# Interface mutations in a minibinder against YdaF

The target is the ribosomal N-acetyltransferase YdaF from Vibrio.

Target sequence: MLTLDTPRLQLRQIDHGDFELFRKLHQDPEIIRLCFDAPPRDDIKKRFEERLPLWQPGSEHWLCMTVLSKSHQTKVGVTGFKVTNRVAEVGYLMLTEYQGMGIATESLQCILDWGISQLELSSFNAVVTRGNQASERVLEKCGFHLKAIEKNAYVIGGKTHDDMIYQRKVR

Starting binder sequence: MFDRPPKDDDGYPYPDFTNDEINAVIADPDFFDEMIEDDFIFPDGEPLTEDERYWHAERVAMKILRERWRRRMKRLRRLLGGGR

A model of the two together, with the target as the first chain:
């Protein structure tokens, strides 16, 4: 089982003991305000179950890592990526209590470093809703830069939003 | 984002597209000729290259599938007398 460590965090692949964390991350309005509308519980369960198979190079599902805080001794969020044609799309969600502490940056950098060194991944993409400055700052700190803006890409709360498409390439 | 649910322009969810449907779009010989340029702003002035579109292939294929679905739903709504 893959386990990664940072000074403050441990990352391990999500398992079936993490459903309540996963559900809260997808239903808490403060977490998802600039991400998506809260899906029904059955949709959340389906997406959770899709992440449970052991991830290996070549897997088509998300590598989803549960992020644990060493000092708080608790689960604080998820981070990870999905590989399509050697390009990794990254994603992350943090519980509200643990936002603004650099945890998203620390955990995302950890999984990126692992993907670069162990999987030889060289291209990463991220998509964030326009105006989500907190997520944009996490991506910038992890070496991403803005590549494109997709106009009218997604609807949240009945309102259409643009997407900011960020890219990081390893030289 | 973390695999957020796709929606059309009116906020209705798209269907879950299968891997076979996605791969069929990517395998279409015209796939890389369908530049979706009107929906993008490129701050550095450089559109996505063919290789970059390939690296985003799933996202591009999903955009094509969503457009096909939108057209079908718009036609269905007209036929049912909705007119909206």
């Amino acid at each position: 089982m893959l386990t990664l460590d940072t000074p403050r965090l441990q990352l391990r692949q999500i398992d079936h003991g993490d459903f309540e964390l996963f559900r809260k991350l997808h239903q808490d309005p403060e977490i998802i305000r600039l991400c998506f509308d809260a899906p029904p519980r059955d949709d959340i369960k389906k997406r959770f179950e899709e992440r449970l198979p052991l991830w290996q190079p070549g897997s088509e599902h998300w590598l989803c890592m549960t992020v644990l805080s060493k000092s708080h001794q608790t689960k604080v969020g998820v981070t990870g990526f999905k590989v399509t044609n050697r390009v990794a799309e990254v994603g992350y969600l943090m519980l509200t209590e643990y936002q603004g502490m650099g945890i998203a940056t620390e955990s995302l950098q950890c999984i990126l470093d692992w993907g670069i060194s162990q999987l030889e991944l060289s291209s990463f993409n991220a998509v964030v809703t326009r105006g989500n400055q907190a997520s944009e700052r996490v991506l910038e700190k992890c070496g991403f830069h803005l590549k494109a803006i997709e106009k009218n890409a997604y609807v949240i709360g009945g309102k259409t939003h643009d997407d900011m498409i960020y890219q990081r390439k390893v030289r | 984002m973390f695999d957020r649910p796709p929606k059309d322009d009116d906020g209705y969810p798209y269907p879950d597209f299968t891997n076979d449907e996605i791969n069929a779009v990517i395998a279409d010989p015209d796939f890389f000729d369908e530049m979706i340029e009107d929906d993008f702003i490129f701050p550095d002035g450089e559109p996505l290259t063919e290789d970059e579109r390939y690296w985003h292939a799933e996202r591009v294929a999903m955009k094509i599938l969503r457009e096909r679905w939108r057209r079908r739903m718009k036609r269905l709504r007209r036929l049912l007398g909705g007119g909206r």

All structures, and all gains, losses and neutral effects described here, are computed rather than measured.

## The binder's Ile41–Phe42 loop and helix 3

Step 1 makes Phe42Leu in the starting design, the initial baseline. Binder Phe42 lies in a loop and rests against target Ala148. Predicted affinity decreases, and the mutation is dropped. The variant cannot be placed reliably on the target, so its contacts are unknown. Leucine may be a poor substitute for a broad, flat ring lying over a small alanine.

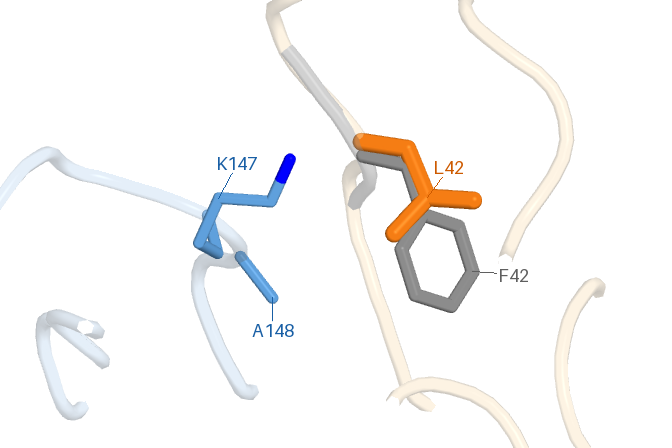
Phe42Leu beside target Lys147 and Ala148, with the old side chain in gray, the new one in orange and target residues in blue. Throughout, dashed lines are the polar contacts of just the one model drawn; the description keeps to bonds found in a majority of the models.

In step 2, Tyr54Ala removes a ring on binder helix 3 that leans on target Asn85. The mutation is predicted to be tolerated, with no clear gain, so the baseline keeps tyrosine. Alanine makes no lasting target contact, and some interactions elsewhere disappear, including the salt bridge from binder Glu52 to target Lys169. The ring appears to contribute little in this background.

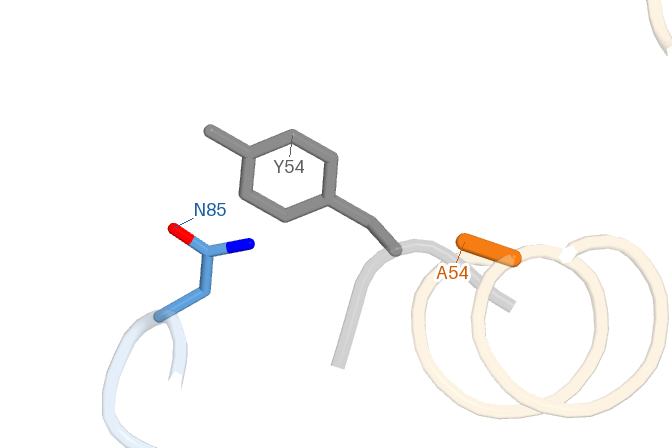
Tyr54Ala next to target Asn85.

Step 3 is Ile41Pro. This binder loop residue lies against target Lys151 and shares a backbone hydrogen bond with target Ile149. Computed binding goes down, and isoleucine stays. No dependable bound arrangement emerges for the variant. Proline lacks an amide hydrogen and restricts the backbone, so it plausibly disrupts the pairing with the target strand.

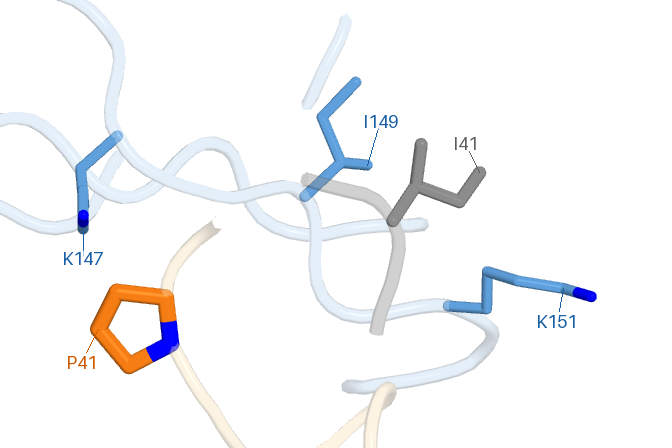
Ile41Pro laid onto the baseline's pose, with target Lys147, Ile149 and Lys151.

## Binder position 5 and the surfaces near target Lys151 and Thr84

Step 4 introduces Pro5Phe in the binder's N-terminal loop, where proline touches target Phe36 and Pro39 and makes a backbone hydrogen bond to target Tyr154. Predicted affinity increases greatly, and this variant becomes the baseline.

Phenylalanine keeps those contacts and also reaches target His26, Asp43 and Arg47. Nearby, binder Phe2 gains contact with target Thr79, while binder Asp3 settles against target Arg47 and hydrogen-bonds to target Trp62. The ring probably fills space that proline leaves empty, and may help seat the neighboring loop residues.

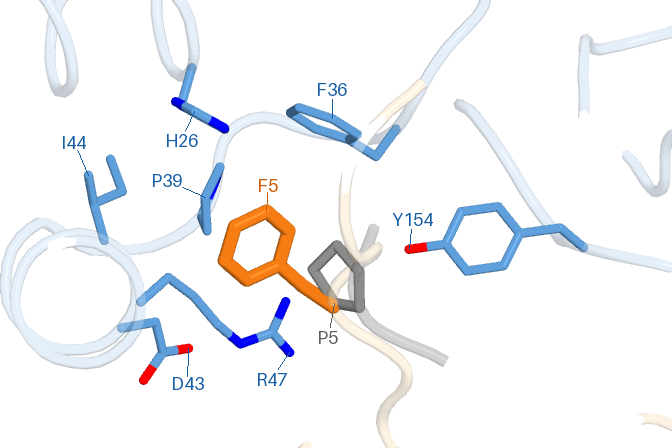
Pro5Phe among target His26, Phe36, Pro39, Asp43, Ile44, Arg47 and Tyr154.

Step 5, Asp38Thr, changes a residue of binder helix 2 that only grazes target Lys151. The mutation is predicted to be harmful and is set aside. Threonine finds no stable partner on the target. Other contacts shift: binder Glu52 gains a salt bridge to target Lys147 but loses its hydrogen bond to target Gln167, and binder Arg4 no longer rests on target Phe36. Losing a negative charge near the lysine, or placing a β-branched residue in a helix, could account for the cost.

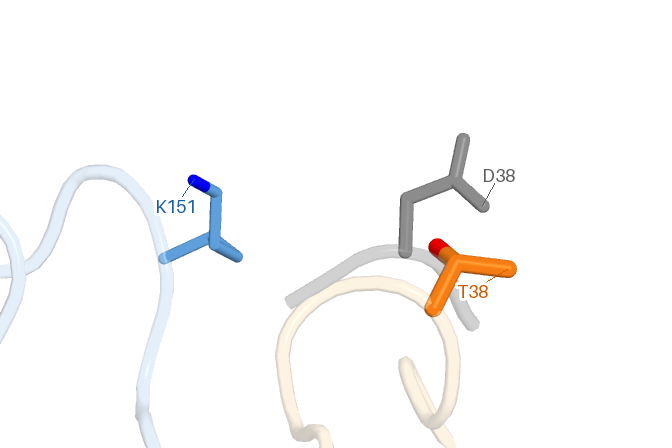
Asp38Thr near target Lys151.

Step 6 tests Glu58Asn on binder helix 3, where glutamate makes only slight contact with target Thr84. Predicted binding is essentially unchanged, and the baseline retains glutamate. The shorter asparagine has no persistent target contact. Elsewhere, binder Glu52 gains a salt bridge with target Lys147 while binder Lys7 loses one with target Asp43. Simply removing the charge at position 58 seems to offer little.

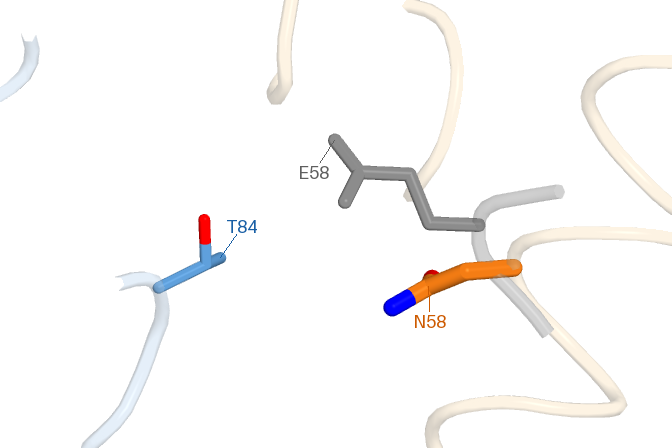
Glu58Asn beside target Thr84.

Step 7 is Phe42Pro, at the binder loop residue that covers target Ala148. Computed binding drops sharply, so phenylalanine remains. Proline merely brushes target Lys147 and Ala148, and the salt bridge from binder Asp44 to target Lys147 is among the contacts lost. Together with the leucine result, this suggests that the aromatic ring matters, and proline may add the further cost of distorting the loop.

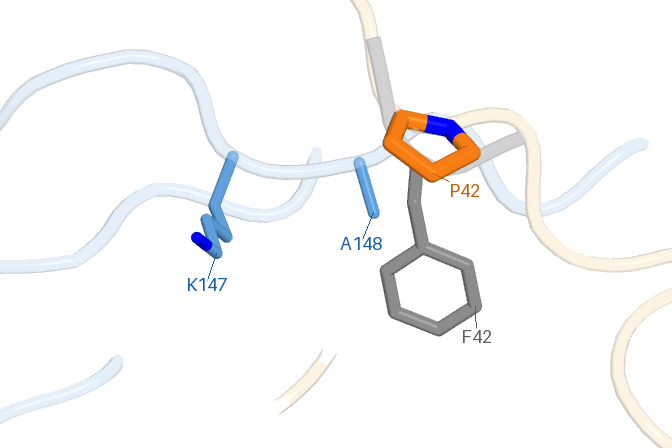
Phe42Pro with target Lys147 and Ala148.

In step 8, Phe5Trp enlarges the binder ring that sits among target His26, Phe36, Pro39, Asp43 and Arg47. Predicted binding is reduced, and the baseline stands. Tryptophan touches the same residues and keeps the backbone hydrogen bond to target Tyr154, so its own contacts do not explain the result. However, binder Met1 loses contact with target Val128, and binder Arg4 loses its backbone hydrogen bond to target Arg47. The larger ring may nudge the loop out of position.

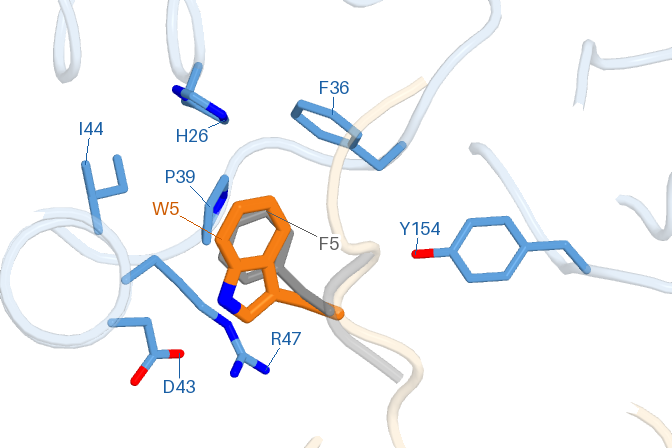
Phe5Trp surrounded by target His26, Phe36, Pro39, Asp43, Ile44, Arg47 and Tyr154.

Step 9 makes Asp39Val in binder helix 2, where the aspartate's backbone hydrogen-bonds to that of target Lys151. The mutation is predicted to be advantageous and joins Pro5Phe in the baseline. Valine lies against target Glu150, and the backbone bond is no longer seen. A likely explanation is that valine offers nonpolar contact to the glutamate's carbon chain while removing a negative charge from its neighborhood.

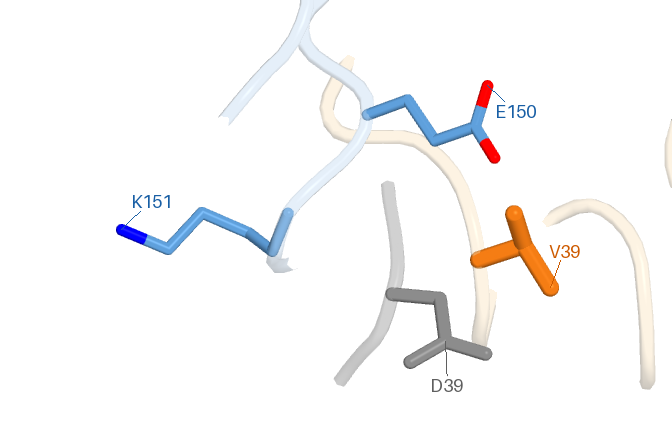
Asp39Val next to target Glu150 and Lys151.

## The binder's N-terminal loop

Step 10, Phe5Arg, puts a charged side chain in place of the binder ring that contacts target His26, Phe36, Pro39, Asp43 and Arg47. Predicted affinity decreases steeply, and the mutation is not kept. Arginine forms a salt bridge with target Asp43 and still touches Arg47, but gives up the other ring contacts and the hydrogen bond to Tyr154. Its charge also sits close to those of target Lys46 and Arg47. Lost packing and repulsion probably outweigh the new ion pair.

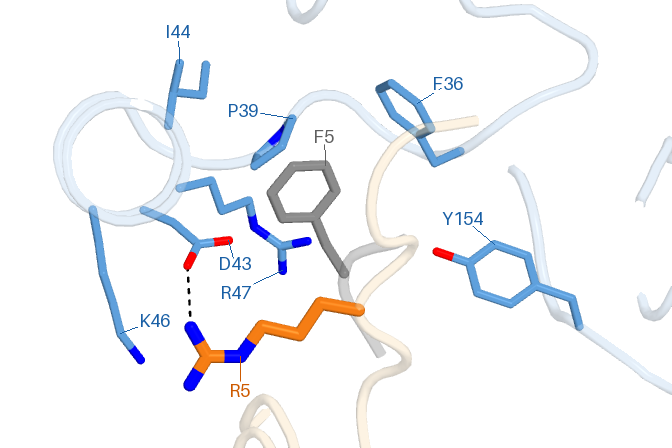
Phe5Arg among target Phe36, Pro39, Asp43, Ile44, Lys46, Arg47 and Tyr154.

Step 11 is Arg4Trp. Binder Arg4 lies against target Phe36 and Tyr154, forms a salt bridge with Asp163, and hydrogen-bonds to Thr129 and the backbone of Cys35. Its own backbone bonds to target Arg47. The mutation is predicted to be severely damaging, and arginine stays. The variant has no trustworthy placement on the target. Tryptophan offers bulk, but presumably cannot replace the charge and hydrogen-bond geometry of the guanidinium group.

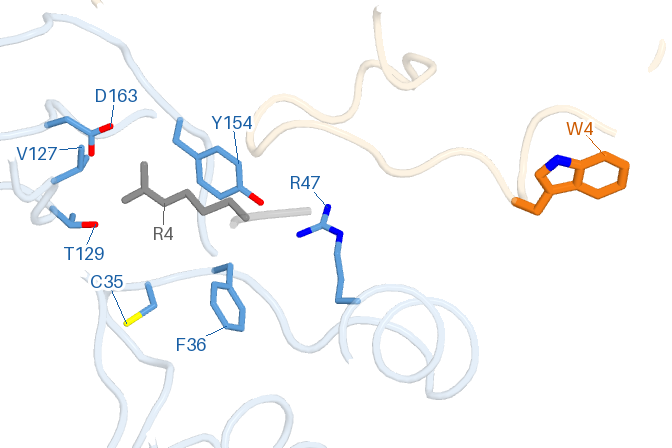
Arg4Trp laid onto the baseline's pose, with target Cys35, Phe36, Arg47, Val127, Thr129, Tyr154 and Asp163.

In step 12, Phe5Tyr adds a hydroxyl to the binder ring lodged against target His26, Phe36, Pro39, Asp43 and Arg47. Computed binding holds about level, so the baseline keeps phenylalanine. Tyrosine reproduces the same contacts, including the backbone bond to target Tyr154. Across the variants at this position, a single six-membered aromatic ring appears to fit best, with room for a hydroxyl but no evident reward for it.

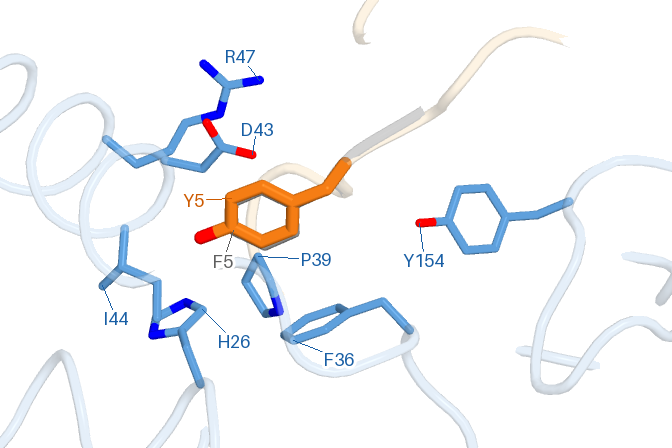
Phe5Tyr with target His26, Phe36, Pro39, Asp43, Ile44, Arg47 and Tyr154.

## Charged side chains on binder helix 3 and at position 16

Step 13 applies Asp51Thr to binder helix 3, where aspartate forms a salt bridge with target Arg86. Predicted binding is greatly reduced, and aspartate is retained. Threonine only skims target Asn85 and Val87, and binder Arg4 loses its contact with target Phe36. The missing salt bridge is the likeliest cause, although threonine may also alter the start of the helix.

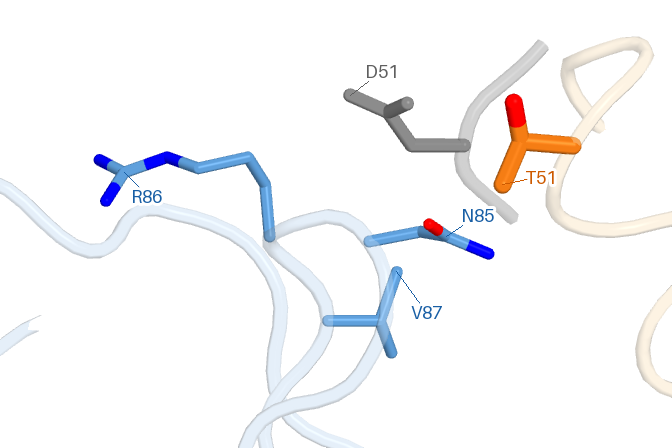
Asp51Thr beside target Asn85, Arg86 and Val87.

Step 14, Glu58Arg, reverses the charge of the binder helix 3 residue that lightly touches target Thr84. Computed binding goes up, and the mutation enters the baseline. Arginine now makes fuller contact with Thr84, with no new salt bridge. Since asparagine here is neutral in effect, the benefit probably comes from arginine's longer reach, and perhaps its positive charge, more than from removing the acid.

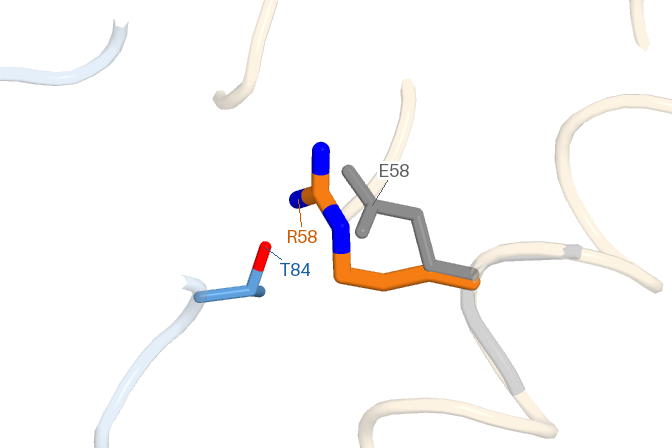
Glu58Arg next to target Thr84.

Step 15 is Asp16Lys, in a binder loop where aspartate pairs with target Lys46 but also sits near the negative target Glu50. The mutation is predicted to be harmless but no real help, and it is not carried forward. Lysine forms a salt bridge with Glu50 instead. Trading one ion pair for another on this mixed-charge patch seems to be an even exchange.

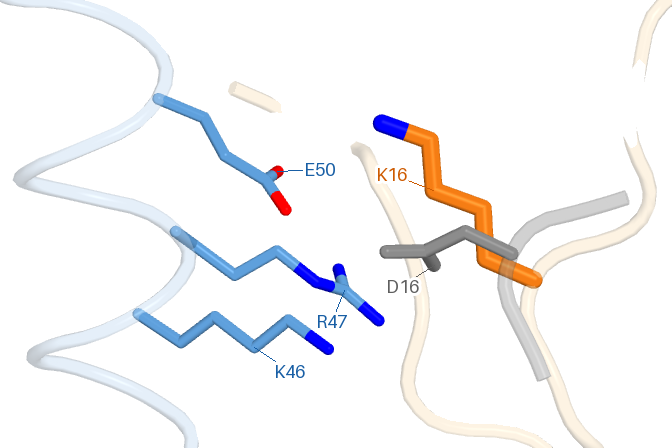
Asp16Lys near target Lys46, Arg47 and Glu50.

## The whole interface

The best design of the series is Pro5Phe/Asp39Val/Glu58Arg. Its predicted binding is greatly improved over the start, and its interface is modelled with confidence.

Final binder sequence: MFDRFPKDDDGYPYPDFTNDEINAVIADPDFFDEMIEDVFIFPDGEPLTEDERYWHARRVAMKILRERWRRRMKRLRRLLGGGR

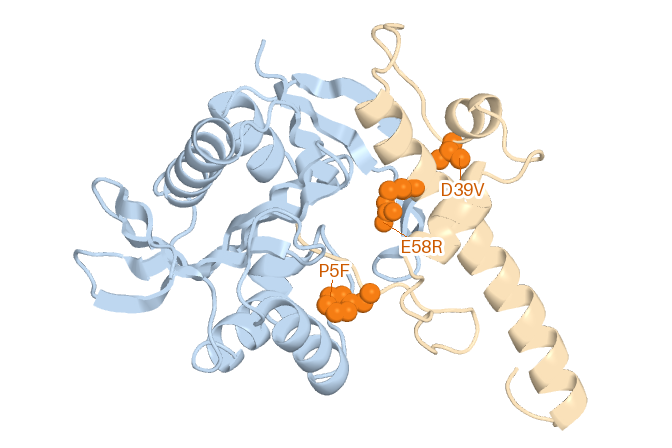
The final complex, with the target in pale blue, the binder in pale orange and the side chains of Pro5Phe/Asp39Val/Glu58Arg as orange spheres.

The predictions favor a binder anchored by its N-terminal loop. Position 4 calls for arginine, which joins hydrogen bonding to a salt bridge with target Asp163. Position 5 calls for phenylalanine or tyrosine against target His26, Phe36 and Pro39. Binder Phe2 and Trp55 also pack broadly in the model, though no mutation tests them.

Along the target's Lys147–Lys151 stretch, the predictions favor binder Asp38, a nonpolar valine at 39, an Ile41 backbone free to pair with the strand, and phenylalanine at 42. On helix 3 they favor aspartate at 51, facing target Arg86, and a long arginine at 58, reaching target Thr84. Binder positions 16 and 54 look more permissive, each on the evidence of one mutation.

The choices to avoid, as computed, are proline at 5, 41 or 42, tryptophan at 4 or 5, arginine at 5, leucine at 42, and threonine in place of the aspartates at 38 and 51.